Interviewer: The target is the pilus assembly protein PilZ from Sphingomonadaceae: MAATLSDDRSEPRDEVHHRSSAMLADERRVTVLIVNLSPSGLMIRSDVAVGAGDWLFIRLPAVGDVRVVVRWALGGRIGCQLERPIPANRYHAVLGAMAG

The starting nanobody, numbered sequentially rather than by an antibody scheme, is: EVQLVESGGGLVQPGGSLTLSCAASGSTSNINAMAWYRQAPGKKRELVAGITRRGFTLYMDSVKGRFTISRDNAKNSVYLQMNSLRAEDTAVYYCAAWQRPSGSLYGPEKYWGQGTLVTVSS

The predicted pose of the binder on its target:
């Protein structure tokens, strides 16, 4: 992925450690590990074969399934951008539910 | 092998509407998801809308409320109804499909159409 050369995730990320369910485009469900989160993005660990431009549905506590676009995948880590940011009035509830 | 053929592109005025169609042919069993992507000149191809076999949908934020994706599983076809078109919607629109071969240990194969041009110009 080379979407922008200066894309440093300008939005702060919160470190988390939360297992969740993801649905792939082929409707297979897999368990993923969410390792960081921001209102607009998340990173997961998984061996699922996805690449930049692919899309997934990921279950988040408090807000339910969110739709994400894969921005990069490397070494079992997958960087995702949410289709729609988590609303500001819900974000801390999501973090609290992940207890981490 | 899956072949995807898009149709329905053309020149339209801002505020107008178009319906894009994409039909899959060839070995079309086990097509799980279909989607529309678009590529404007000088930009990367980006997801516009996707739909799974069971009907779960995803839309890029800028088209939500204006575009509707739908599919006909019996015809292995996907459609994009585009309303309230704007100049920034000008792009080549590509159909994509994901097919999981029976017995595969790998993820689904992704196929692309050749694209159909949509030009929104005043």
């Amino acid at each position: 992925m080379a979407a922008t050369l200066s894309d440093d995730r300008s939005e702060p990320r919160d470190e988390v450690h939360h297992r969740s369910s993801a649905m792939l485009a082929d409707e297979r469900r897999v368990t993923v590990l969410i390792v960081n989160l921001s209102p607009s993005g998340l990173m997961i660990r998984s061996d699922v074969a996805v690449g930049a431009g692919d899309w997934l549905f990921i279950r988040l506590p408090a807000v339910g399934d969110v739709r994400v676009v894969v921005r990069w995948a490397l070494g079992g880590r997958i960087g995702c951008q949410l289709e729609r940011p988590i609303p500001a009035n819900r974000y801390h509830a999501v973090l609290g539910a992940m207890a981490g | 092998e899956v072949q995807l053929v898009e149709s329905g592109g053309g020149l339209v005025q801002p505020g107008g509407s178009l319906t894009l169609s994409c039909a899959a042919s060839g070995s079309t069993s086990n097509i799980n998801a279909m989607a529309w992507y678009r590529q404007a000149p000088g930009k990367k191809r980006e997801l516009v809308a996707g739909i799974t076999r069971r009907g779960f949908t995803l839309y890029m934020d800028s088209v939500k409320g204006r575009f509707t994706i739908s599919r006909d599983n019996a015809k292995n076809s996907v459609y994009l109804q585009m309303n309230s078109l704007r100049a920034e919607d000008t792009a080549v629109y590509y159909c994509a499909a994901w097919q999981r071969p029976s017995g595969s240990l790998y993820g689904p194969e992704k196929y692309w159409g050749q694209g159909t041009l949509v030009t929104v110009s005043s």

Designer: Every structure and outcome here comes from prediction, not from measurement.

Interviewer: What does L105P do in the binder's CDR3?

Designer: It is predicted to be harmless. Neither leucine nor proline keeps a lasting contact with the target, which may explain the tolerance. The starting design remains the reference, the best so far and the basis for the next trial.

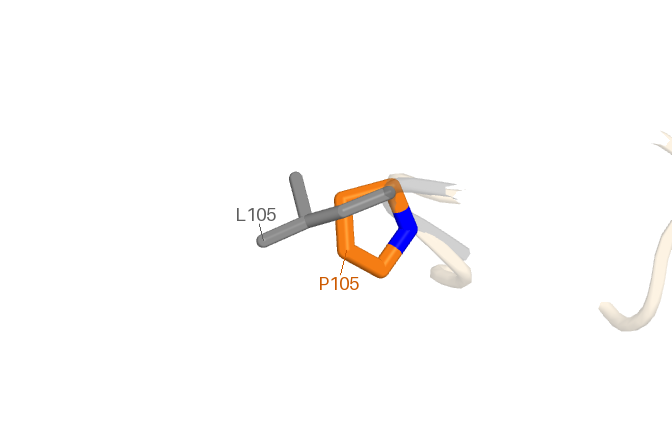
L105P, with the old side chain gray and the new one orange; target residues, otherwise blue, are too distant to appear. The close-ups each come from a single predicted structure, whose polar contacts are dashed; only those that persist from model to model count as bonds in the text.

Interviewer: What about F56W and Y59N in CDR2, with R100W in CDR3?

Designer: That variant is less likely to bind, by the model. In the reference, F56 rests on target M23 and F57, Y59 makes a backbone hydrogen bond to target E83, and R100 forms a salt bridge with target D26. The variant cannot be placed reliably, so no single change takes the blame.

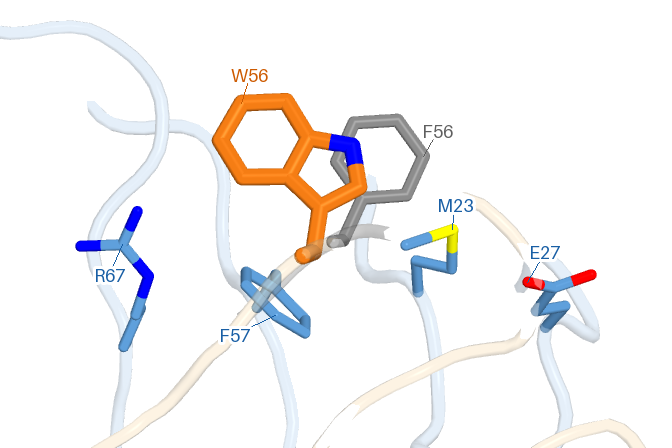
F56W beside target M23, E27, F57 and R67.

Interviewer: And L58Y with Y59R?

Designer: The pair is predicted to be harmful. L58 lies against target W55 and R67, next to Y59's bond with target E83. A tyrosine might crowd that spot, but the new pose is uncertain and the arginine could also contribute.

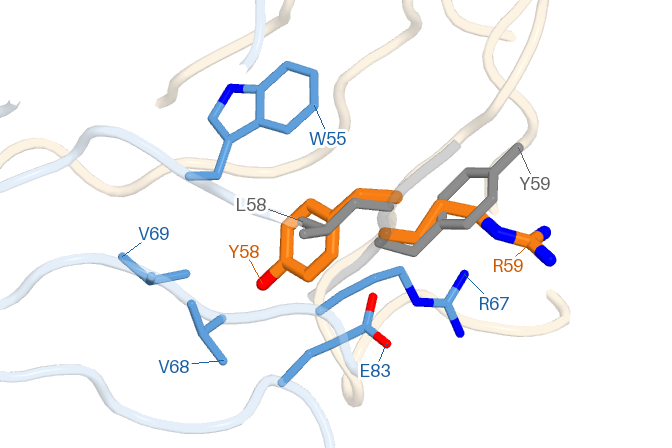
L58Y and Y59R, laid onto the reference pose, with target W55, R67, V68, V69 and E83.

Interviewer: How do R54K and L58I fare in CDR2?

Designer: The modelled interface improves, and this becomes the reference. K54 keeps the contact and backbone hydrogen bond with target E27, but loses the salt bridge. I58 still meets target W55 and R67 and adds V68 and E83. Isoleucine's earlier branch may fit this surface better, though the trial does not separate the changes.

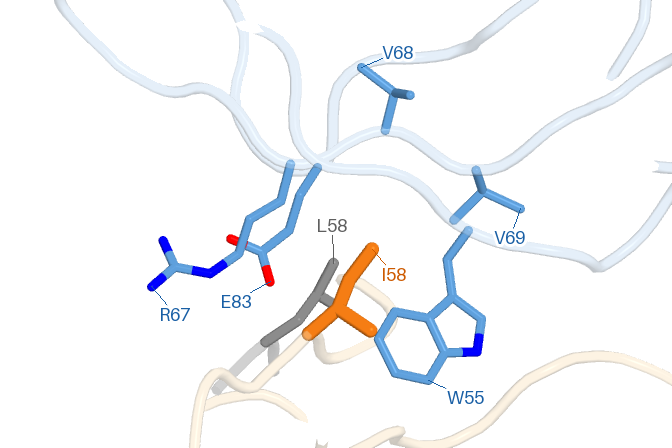
L58I among target W55, R67, V68, V69 and E83.

Interviewer: What happens with N32G in CDR1?

Designer: The modelled interface holds level, and the reference stays. Glycine gives up the asparagine's contact with target D26, suggesting that it contributes little here.

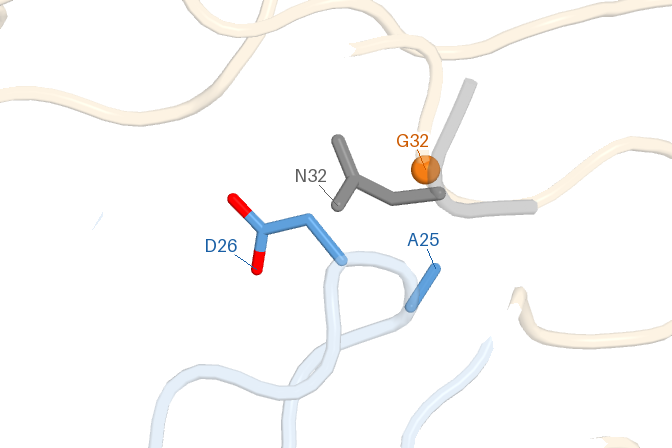
N32G near target A25 and D26.

Interviewer: And P101V in CDR3?

Designer: It is predicted to be harmless, and is not kept. Neither residue steadily touches the target. Elsewhere, binder N32 gains a hydrogen bond to the backbone of target D26, while binder R100 loses its salt bridge to that residue.

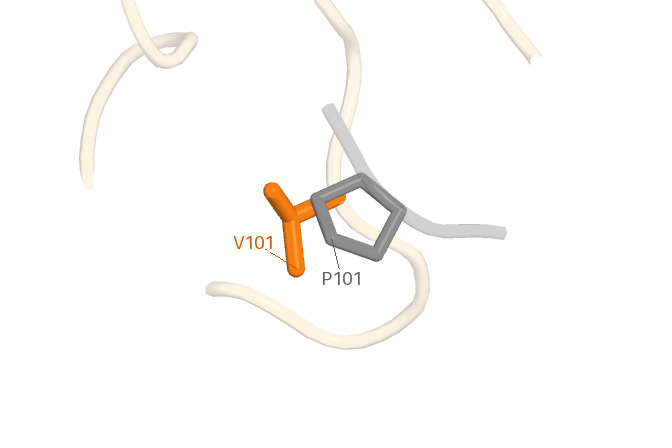
P101V, with no target residue near enough to draw.

Interviewer: What comes of F56N in CDR2, with W98I and P108S in CDR3?

Designer: This design is far more likely to bind, by the model, and becomes the reference. N56 keeps target F57 but lets go of M23. Where W98 leaned on target W55, I98 only grazes A25, D26 and W55. S108 meets target D26 as the proline did.

Binder N32 also gains a hydrogen bond to D26's backbone, while T52 loses its hydrogen bond to target E27 and R100 its salt bridge. These contacts do not explain so large a gain. Shedding bulky aromatics may help the loops settle, but no change is isolated.

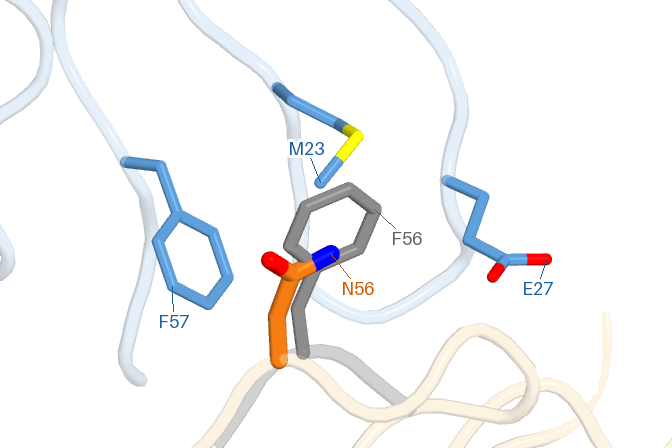
F56N beside target M23, E27 and F57.

Interviewer: What does K110S do in CDR3?

Designer: The modelled interface deteriorates, so lysine stays. K110 forms a salt bridge with target D54, which the short, neutral serine does not engage. Binder A35 gains contact with target W55 as binder T52 loses it, but the missing charge pair seems the likeliest cause.

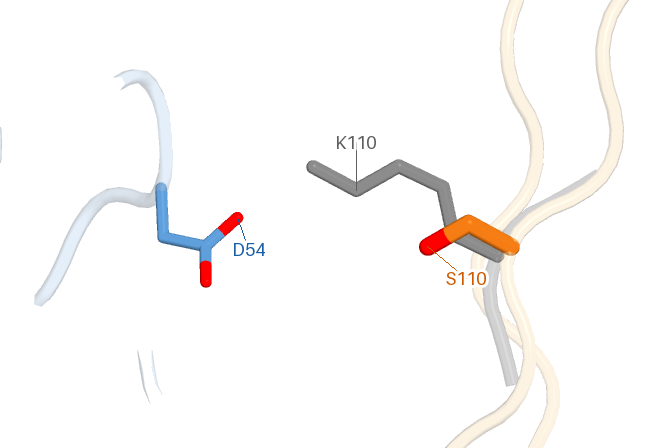
K110S with target D54.

Interviewer: How about A33E, N56F and K110N, one in each CDR?

Designer: Together they are predicted to be very harmful. In the reference, A33 sits against target A25 and W55, N56 touches target F57, and K110 pairs with target D54. No dependable pose emerges for the variant. Plausibly, glutamate is too large and too negative beside target D26 and E27, while asparagine cannot sustain the salt bridge.

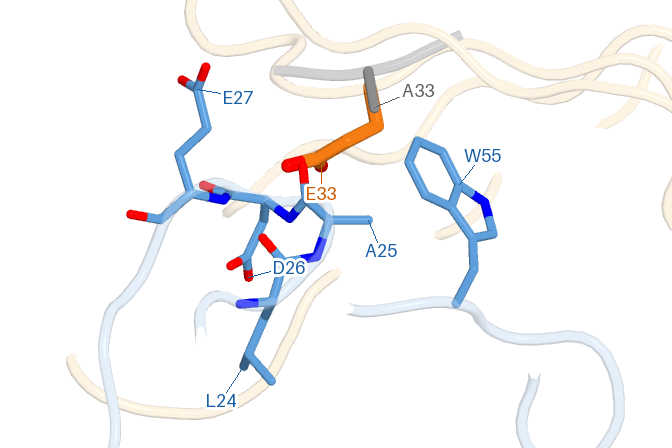
A33E, laid onto the reference pose, with target L24, A25, D26, E27 and W55.

Interviewer: And S104N in CDR3?

Designer: Binding is about as likely as before, by the model, so the reference stands. Neither residue holds onto the target, and binder L105 loses a backbone hydrogen bond to target R28 at no evident cost.

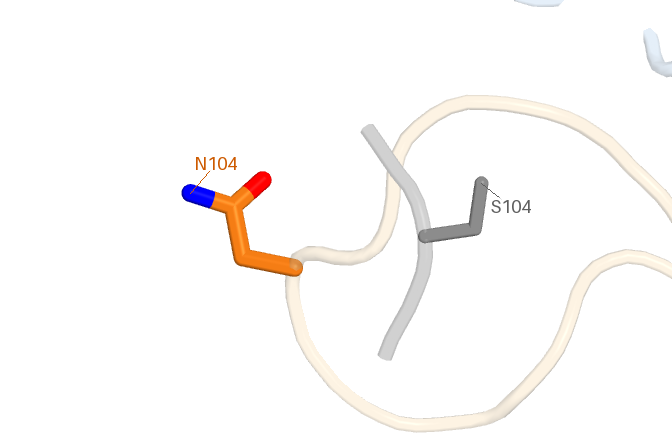
S104N, with the old binder laid onto the new pose and no target residue within drawing range.

Interviewer: What if K54R restores the arginine?

Designer: The reversal is predicted to be harmless, though K54 stays. Both residues touch target E27 and make a backbone hydrogen bond to it. This suggests that L58I drove the earlier gain from the pair.

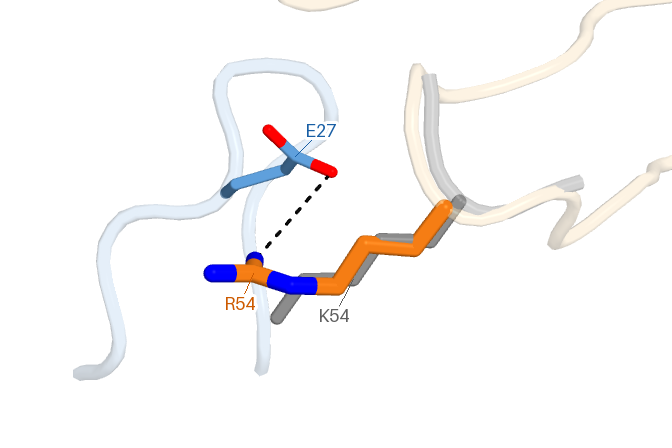
K54R beside target E27.

Interviewer: What about T57S in CDR2, with R100S and G107E in CDR3?

Designer: The modelled interface deteriorates sharply. In the reference, T57 makes a backbone hydrogen bond to target R67, R100 bonds to the backbone of target D26, and G107 skims target D26 and R28. The variant's placement is unresolved, but removing a positive charge and adding a negative one near D26 could be unfavorable.

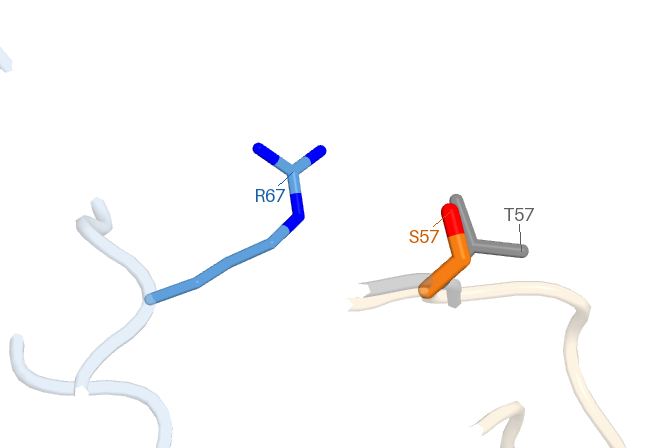
T57S beside target R67.

Interviewer: How does Y59N do alone?

Designer: It is predicted to be helpful and joins the reference. The backbone hydrogen bond to target E83 persists. Binder A35 gains contact with target W55, and framework L47 and M60 with target V69, although binder K64 loses its salt bridge to E83. The smaller side chain may let this face sit closer. Its earlier appearance with F56W and R100W shows how a combination can conceal a useful change.

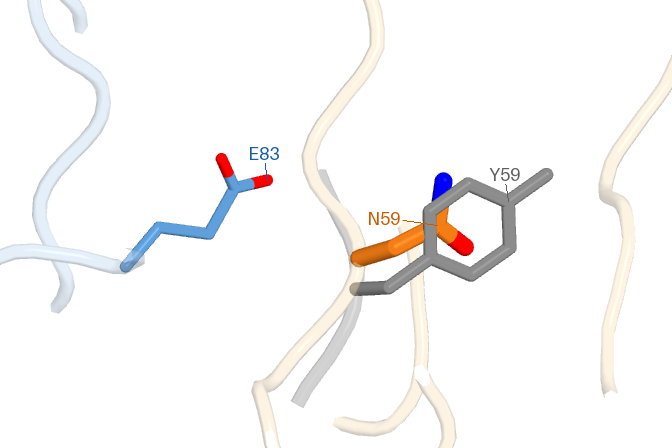
Y59N beside target E83.

Interviewer: And G50D and K54H in CDR2, with G107D?

Designer: By the model, that variant is far less likely to bind. G50 lightly brushes target W55, K54 bonds to target E27, and G107 just reaches target R28. Aspartates may not fit where the glycines do, but without a trustworthy pose that remains a guess.

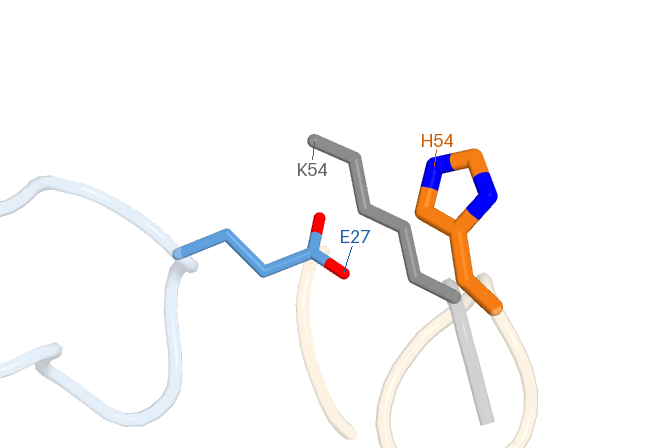
K54H, laid onto the reference pose, with target E27.

Interviewer: What does I98L do?

Designer: The modelled interface is essentially unchanged in quality, and I98 stays. Contact shifts from target D26 to A25, suggesting room for either aliphatic shape.

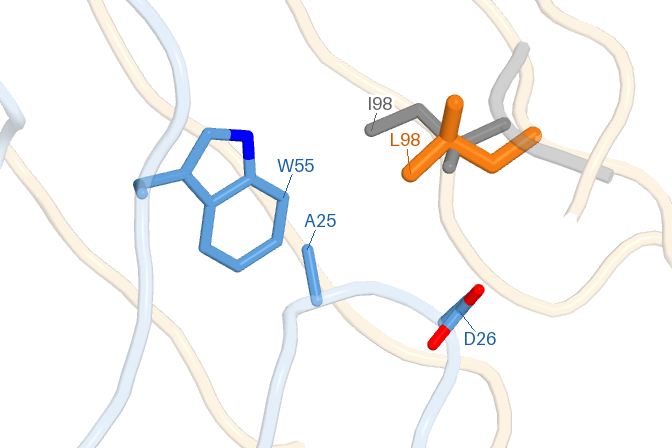
I98L near target A25, D26 and W55.

Interviewer: How about T57Q with I58K?

Designer: These changes are predicted to be very harmful. T57 now only grazes target F57, R67 and E83, whereas I58 nestles among target W55, R67, V68 and E83. The new arrangement is uncertain, but lysine would replace a compact hydrophobic group with a positive charge near R67.

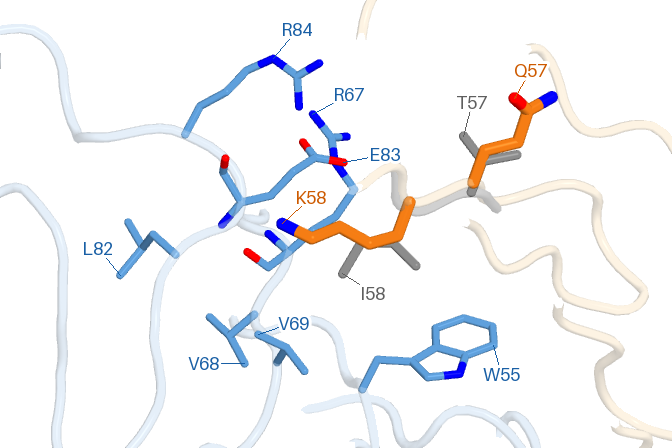
I58K and T57Q, laid onto the reference pose, with target residues including W55, R67, V68 and E83.

Interviewer: What happens with T52Y in CDR2?

Designer: The modelled interface deteriorates greatly. Tyrosine keeps threonine's contacts with target E27, W55 and F57, adding M23, A25 and a hydrogen bond to L24's backbone. However, binder A33 loses target A25, and binder I58 loses target V68. The large ring may gain its contacts by displacing its neighbors.

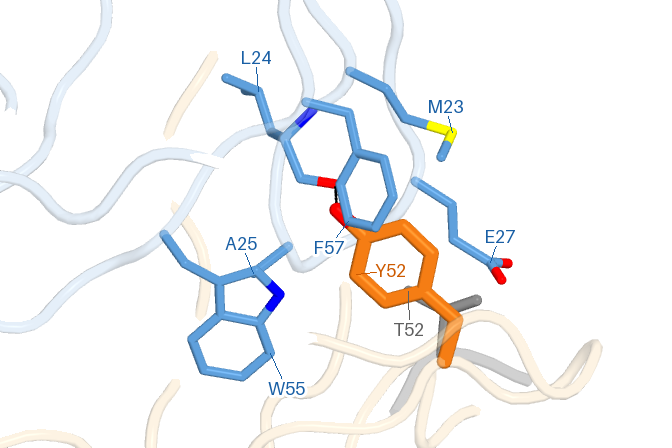
T52Y among target M23, L24, A25, E27, W55 and F57.

Interviewer: And N56I with N59Y?

Designer: Binding becomes far less likely, by the model. In this reference, N56 touches target M23 and F57, while I56 reaches only F57. Y59 keeps the backbone bond to target E83, but binder A35 loses target W55. Undoing Y59N probably explains part of the decline, and isoleucine's share is unknown.

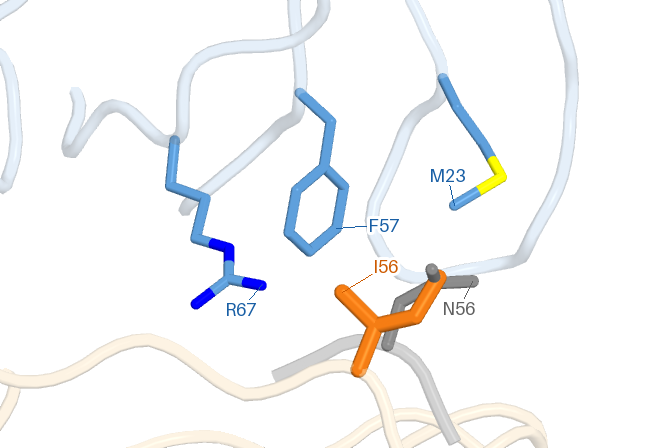
N56I beside target M23, F57 and R67.

Interviewer: Which design is best overall?

Designer: The one carrying R54K, F56N, L58I, Y59N, W98I and P108S. Its predicted interface is confident, and it is far more likely to bind than the start, by the model: EVQLVESGGGLVQPGGSLTLSCAASGSTSNINAMAWYRQAPGKKRELVAGITRKGNTINMDSVKGRFTISRDNAKNSVYLQMNSLRAEDTAVYYCAAIQRPSGSLYGSEKYWGQGTLVTVSS

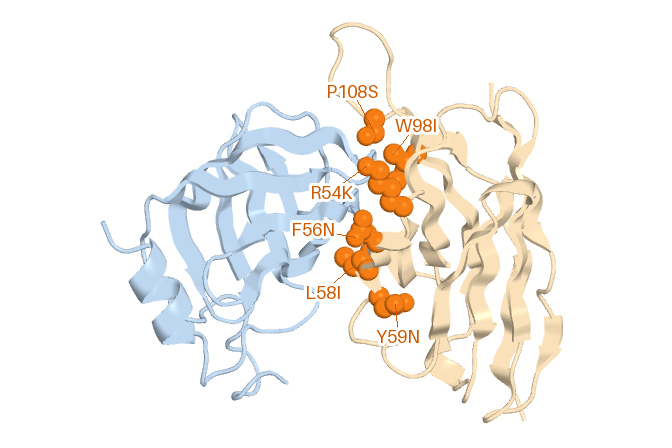
The final complex, with the target pale blue, the binder pale orange and side chains that differ from the start as orange spheres.

Interviewer: What does this target want from a binder?

Designer: The predictions favor compact side chains over target W55 and F57: alanine at binder 33 and 35, threonine at 52 and isoleucine at 58, with framework L47 and M60 covering target V69. They favor asparagine at 59, bonding through the backbone to target E83, and a positive charge at 110 for target D54. Lysine or arginine serves at 54, beside target E27. N56, I98 and S108 are favored as a group, with leucine also tolerated at 98.

They disfavor a large ring at 52 and the loss of K110. Less certainly, since these came in combinations, they argue against tyrosine or lysine at 58 and acidic residues at 33, 50 or 107.